# A minibinder against a histidine kinase helical surface

A helical surface with small residues at its center and charges along its edge poses a double problem: a binder must cover shallow nonpolar ground while accommodating the polar groups beside it. Here that surface belongs to an Acidobacteriota protein containing a signal transduction histidine kinase dimerisation/phosphoacceptor domain. All structures and effects described are predictions, and none rests on a binding measurement.

Target: MTSSLAARPGVCRGNLDEQGSRVPADATDLTALFHRLNNQLGVILAHAELLQVRAGDEQSRSRASEVVRGALDALTTTREIREQWEGSRPSKE

Starting 81-residue minibinder: SSIEEVIEEIIDEIERTYADDPELGEALREFRDDAVRIARDDENPLERILRLAEEFIEQYPDLAFDMSRLIRELVRAEENQ

Modelled complex:
């Protein structure tokens, strides 16, 4: 079982391995933080889309649409940060 | 594409993503079956399927992003009808 969630939001293995030992803090904490942030943004996005569909007026629908856009942009930015962080790590193996 | 096709395509993708989780796989199959039944049987299925998705997200918040994508595609499919 590997921590292969770099390209897939919503998949998370947490900070512990099979033995319950903590993995290195710099890699595991950031991976867990990215996973948690993606989940939080996913919940925000889902509810904003429900508000958008259920809106009774155009102003409320427009506000929900802006929240949807903001959450999607945040997910993209989070992914870009993770990719830059991973690209700056030593690639010896 | 139709509401039913969107459900099938997106839930199938989510099931593949979480293939090593049999409890989640069973929950996703149950969601798929219920949502497809609603899509076939109801004249106006979108709100009922969205309610089902909301309940699923409350039980499985780790899948909220995947379900938000389903919600978006369902709305697009209805707008194109």
């Amino acid at each position: 079982m590997t921590s292969s969630l770099a390209a897939r939001p919503g998949v998370c293995r947490g900070n512990l391995d099979e033995q319950g030992s903590r993995v290195p803090a710099d890699a595991t904490d950031l991976t867990a933080l990215f996973h948690r942030l993606n989940n939080q943004l996913g919940v925000i996005l889902a509810h904003a889309e429900l508000l958008q569909v259920r809106a009774g007026d155009e102003q409320s629908r427009s506000r929900a649409s802006e929240v949807v856009r903001g959450a999607l942009d945040a997910l993209t930015t989070t992914r870009e940060i993770r990719e830059q962080w991973e690209g700056s790590r030593p690639s010896k193996e | 594409s139709s509401i039913e096709e969107v459900i099938e395509e997106i839930i199938d993708e989510i099931e593949r993503t979480y293939a090593d989780d049999p409890e989640l796989g069973e929950a996703l199959r149950e969601f798929r079956d219920d949502a497809v039944r609603i899509a076939r049987d109801d004249e106006n299925p979108l709100e009922r399927i969205l309610r089902l998705a909301e309940e699923f997200i409350e039980q499985y918040p780790d899948l909220a992003f995947d379900m938000s994508r389903l919600i978006r595609e369902l709305v697009r499919a209805e707008e194109n009808q």

Helices 3 and 4 of the binder face the site. Every mutation is in the binder, and each mutant is compared with the working design, the best so far.

## The faces of helices 3 and 4

The mutant p.Asp20Glu/p.Glu54Asp/p.Ser68Gly ranks far worse and cannot be placed reliably on the target. Binder Glu54 lay against target Leu50 and paired with target Arg54, while Ser68 rested on target Leu45 and Ala46. Aspartate shortens the reach and glycine can loosen a helix, but neither effect is separated from the loop change at 20.

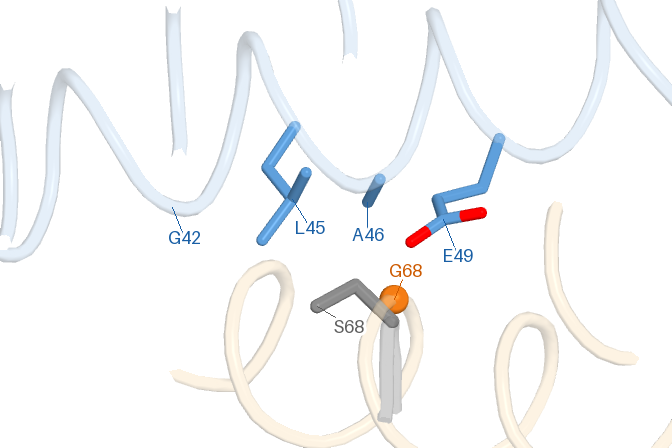
Mutation p.Ser68Gly near target Gly42, Leu45, Ala46 and Glu49, with the old side chain gray, the new orange and the target blue. Only one of the repeated predictions is pictured each time, with dashes for its possible hydrogen bonds; a bond that most other predictions lack is treated as absent in the text.

For p.Glu47Leu/p.Phe65Trp/p.Ile71Asn, the predicted effect is strongly negative, and the pose is uncertain. The mutations remove an acid paired with target Arg54, enlarge the ring against target Leu45 and Leu75, and put an amide where isoleucine met target Leu50. Any could be responsible.

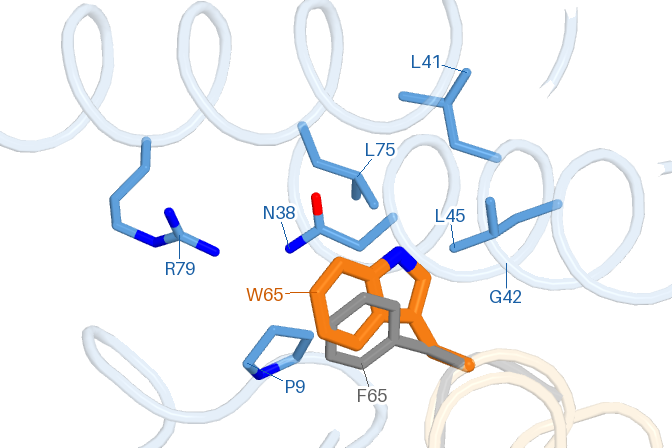
Mutation p.Phe65Trp, overlaid on the earlier pose, near target Leu41, Leu45 and Leu75.

Alone, p.Ile57Val is predicted to bind worse, with no dependable pose. Binder Ile57 only grazed target Ala46, so the contacts hardly explain the cost of one methyl group.

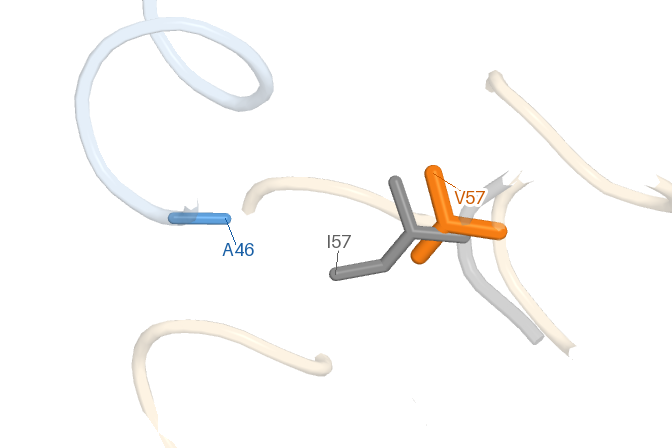
Mutation p.Ile57Val, overlaid on the earlier pose, near target Ala46.

The pair p.Asp20Trp/p.Phe65Asn is computed to be very unfavorable and leaves the placement unresolved. Binder Asp20 had no lasting target contact, so suspicion falls on the small polar asparagine, a poor partner for target Leu45 and Leu75.

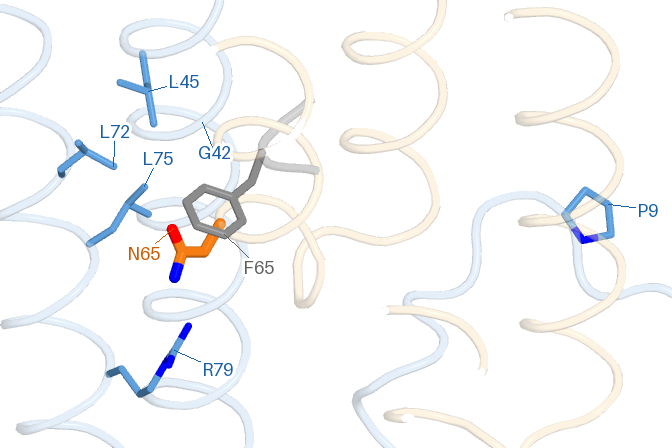
Mutation p.Phe65Asn near target Leu45, Leu72 and Leu75.

With p.Leu50Lys/p.Phe65Asn, the design ranks far worse and again lacks a reliable pose. Besides losing the ring, it puts a charge where binder Leu50 met target Leu50 and Val53, near the like charge of target Arg54. The two effects cannot be separated.

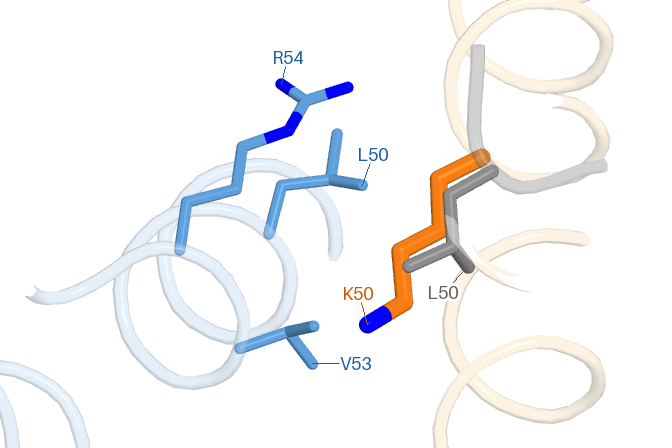
Mutation p.Leu50Lys, overlaid on the earlier pose, near target Leu50, Val53 and Arg54.

The predicted effect of p.Leu46Tyr/p.Glu47Ser is negative, and the binding mode is unclear. Binder Leu46 made no steady target contact, whereas Glu47 formed a salt bridge with target Arg54 that serine cannot supply. That loss is a plausible cause, although tyrosine's bulk may contribute. The starting sequence remains the working design.

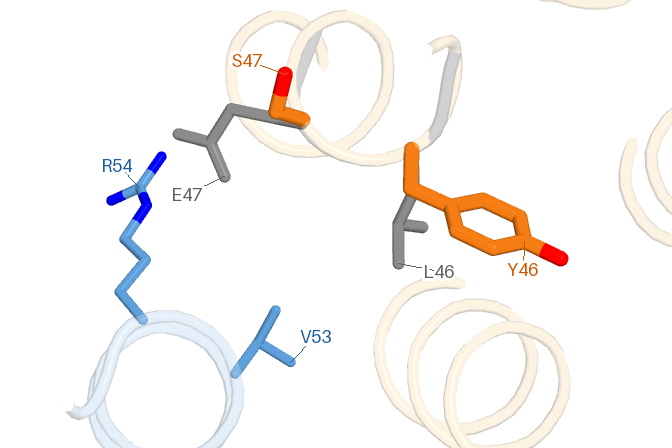
Mutations p.Glu47Ser/p.Leu46Tyr, overlaid on the earlier pose, near target Val53 and Arg54.

## The polar rim and the shallow center

The single mutation p.Asp62Glu ranks better and is carried forward. Aspartate hydrogen-bonded to target Asn39, whereas the longer glutamate merely brushes it. The contacts do not explain the gain, but they suggest that this bond is dispensable.

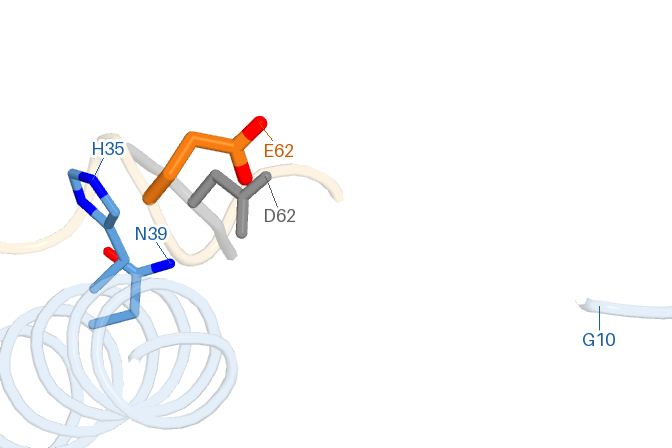
Mutation p.Asp62Glu near target Gly10, His35 and Asn39.

The mutant p.Glu47Lys/p.Ser68Pro/p.Arg72Ser is predicted to bind far worse, and no trustworthy pose emerges. It reverses the charge facing target Arg54, inserts a helix-breaking proline opposite target Leu45 and Ala46, and removes the arginine paired with target Glu49. Each is a credible liability.

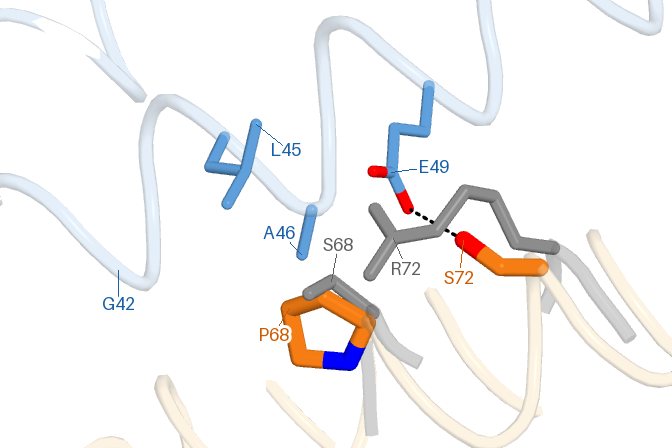
Mutations p.Ser68Pro/p.Arg72Ser near target Gly42, Leu45, Ala46 and Glu49.

The combination p.Asp21Ser/p.Arg51Asp/p.Ser68Ala is computed to be favorable and becomes the working design. Binder Arg51 made only glancing contact with target Arg54; aspartate forms a salt bridge with it, and the backbone of binder Glu47 gains a hydrogen bond to the same arginine. Ala68 keeps serine's contacts with target Leu45 and Ala46, offering a nonpolar, helix-favoring side chain, while loop position 21 stays out of steady contact. Charge matching and better packing may both help.

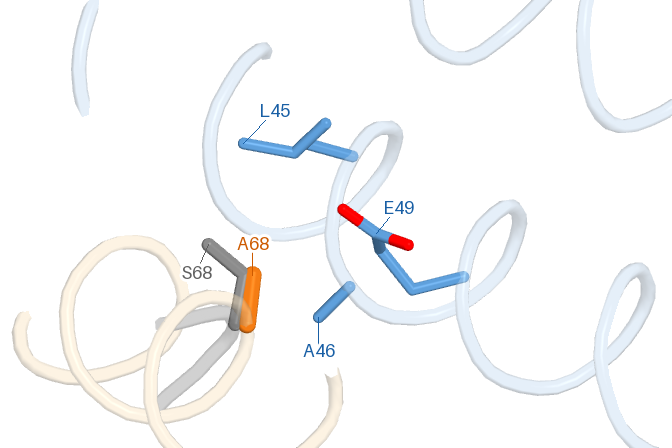
Mutation p.Ser68Ala near target Leu45, Ala46 and Glu49.

For p.Ile57Val/p.Phe65Tyr, the predicted effect is positive, and both mutations are kept. Binder Ile57 had by now settled against target Ala46, and valine meets Val43 as well. Tyr65 preserves the ring's contacts with target Leu45 and Leu75. Since valine alone was unfavorable earlier, either tyrosine supplies the gain or the altered background now suits valine.

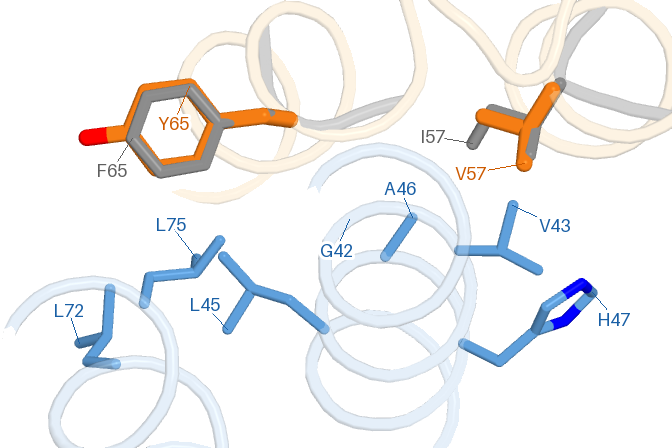
Mutations p.Phe65Tyr/p.Ile57Val near target Val43, Leu45, Ala46 and Leu75.

## Helix 4 along target Glu49, Leu50 and Val53

By itself, p.Ile71Thr ranks far worse, leaving no credible pose. Binder Ile71 lay across target Glu49 and Leu50. Threonine is also branched, but is smaller and polar, suggesting that this position needs hydrocarbon bulk.

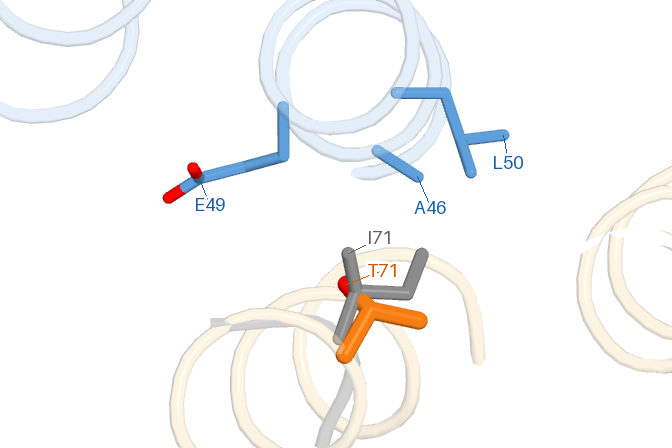
Mutation p.Ile71Thr, overlaid on the earlier pose, near target Ala46, Glu49 and Leu50.

The pair p.Ala35Gly/p.Ile71Thr is computed to be strongly unfavorable, with similarly uncertain placement. Binder Ala35, in helix 2, has no lasting target contact, and the threonine is enough to account for the result. Neither mutation is retained.

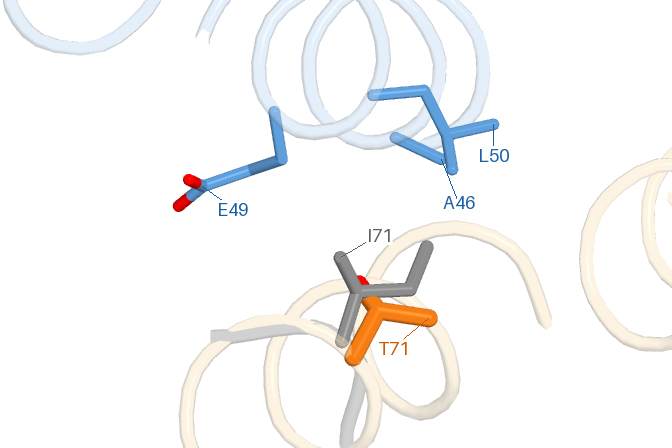
Mutation p.Ile71Thr from the double mutant, overlaid on the earlier pose, near target Ala46, Glu49 and Leu50.

The mutant p.Arg48Lys/p.Val75Gly is predicted to bind better and replaces the working design. Neither side chain at 48 engages the target steadily. Glycine gives up most of valine's contact with target Val53, while binder Leu50 gains contact with target Arg54. Removing bulk might let helix 3 settle closer, though neither mutation is tested alone.

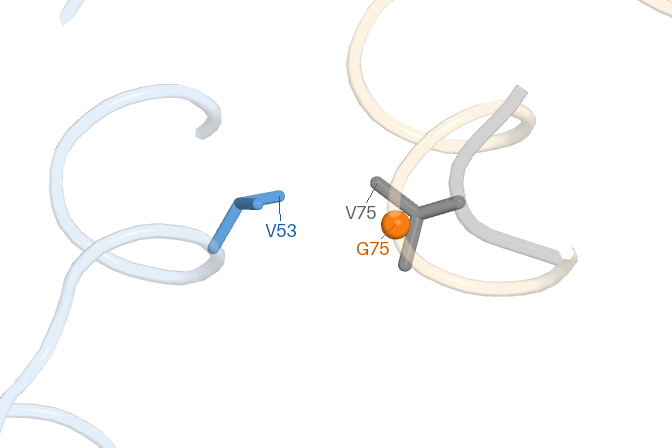
Mutation p.Val75Gly near target Val53.

## The flanks and the central packing

The predicted effect of p.Leu46Trp/p.Glu62Val is about neutral, so it is not adopted. Tryptophan presses against target Val53, which leucine only skimmed, and binder Ile71 now reaches Val53 too. Val62, like glutamate, hardly meets target Asn39. The added packing brings no evident net benefit.

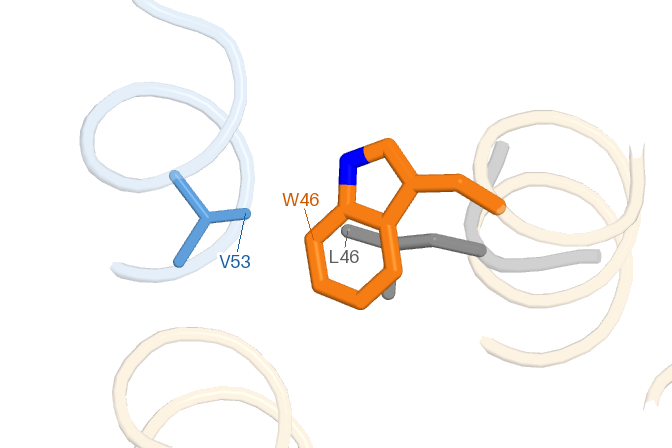
Mutation p.Leu46Trp near target Val53.

With p.Ala68Gly/p.Ile71Leu, the design ranks far worse. Glycine loses alanine's packing against target Leu45 and Ala46, only brushing Ala46 and Glu49. Leu71 retains target Glu49 and Leu50 and adds Ala46. Elsewhere, binder Glu47 loses its backbone bond to target Arg54, and binder Val57 leaves target Val43. The missing methyl at 68 is the likelier cause, but leucine's different shape could also disturb the fit.

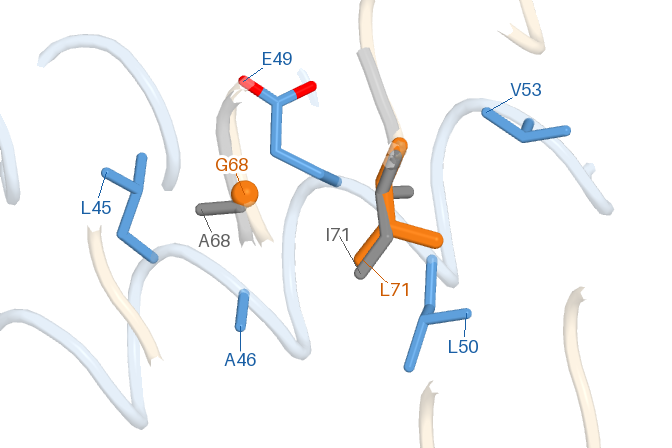
Mutations p.Ile71Leu/p.Ala68Gly near target Leu45, Ala46, Glu49 and Leu50.

The pair p.Glu62Asp/p.Glu79Arg ranks about the same and is set aside. Asp62 hydrogen-bonds to target His35 and Asn39, where glutamate had only a faint contact with Asn39, and position 79 makes no steady contact with either side chain. Glutamate's earlier advantage may therefore depend on context.

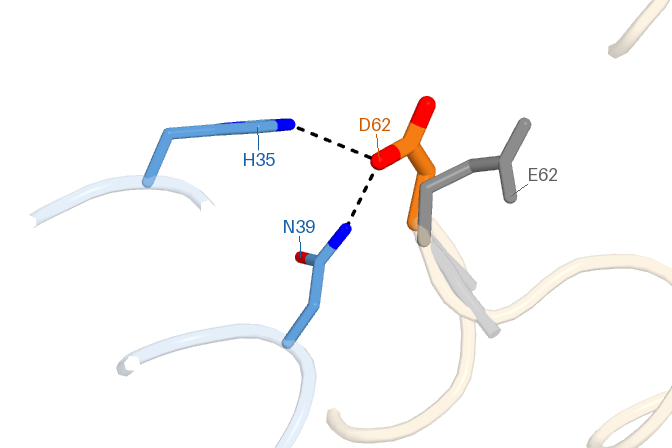
Mutation p.Glu62Asp near target His35 and Asn39.

For p.Leu46Val/p.Val57Ala, predicted binding is essentially unchanged, and the working design stands. Binder position 46 loses its light touch on target Val53, and Ala57 draws away from target Val43 and Ala46. The pose shifts: binder Glu54 and Glu58 hydrogen-bond to target His47, while Glu54 gives up target Arg54 and binder Leu50 leaves target Val53 and Arg54. These gains and losses appear to balance.

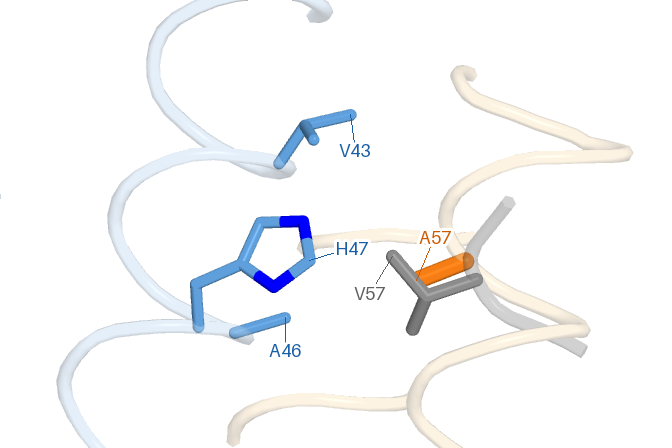
Mutation p.Val57Ala near target Val43, Ala46 and His47.

## What the target wants from a binder

The best design carries p.Asp21Ser/p.Arg48Lys/p.Arg51Asp/p.Ile57Val/p.Asp62Glu/p.Phe65Tyr/p.Ser68Ala/p.Val75Gly. It ranks far better than the start, and its interface is predicted with confidence.

Its sequence: SSIEEVIEEIIDEIERTYADSPELGEALREFRDDAVRIARDDENPLEKILDLAEEFVEQYPELAYDMARLIRELGRAEENQ

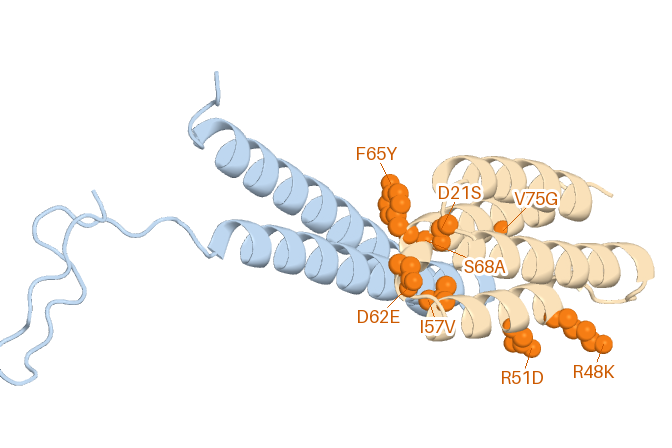
The whole final complex, with the target pale blue, the binder pale orange and side chains that differ from the start as orange spheres.

The predictions favor a close-fitting nonpolar center. Binder Ala64 and Ala68 present small side chains to target Gly42, Val43, Leu45 and Ala46, with Val57 alongside. An aromatic ring at 65, here tyrosine, covers target Leu45 and Leu75. Binder Leu50 and Ile71 supply aliphatic bulk around target Leu50, and Ile71 has the clearest support from a single mutation.

At the rim, the predictions favor complementary charge: binder Glu47, Asp51 and Glu54 around target Arg54, and binder Arg72 against target Glu49. Positions 46 and 62 appear more permissive, and 75 needs little bulk.

The predictions argue against a small polar residue at 71 and, on the evidence of combined mutations, against asparagine at 65, glycine or proline at 68, lysine at 50 and loss of the acid at 47. Extra contacts on the flanks do not by themselves promise better predicted binding.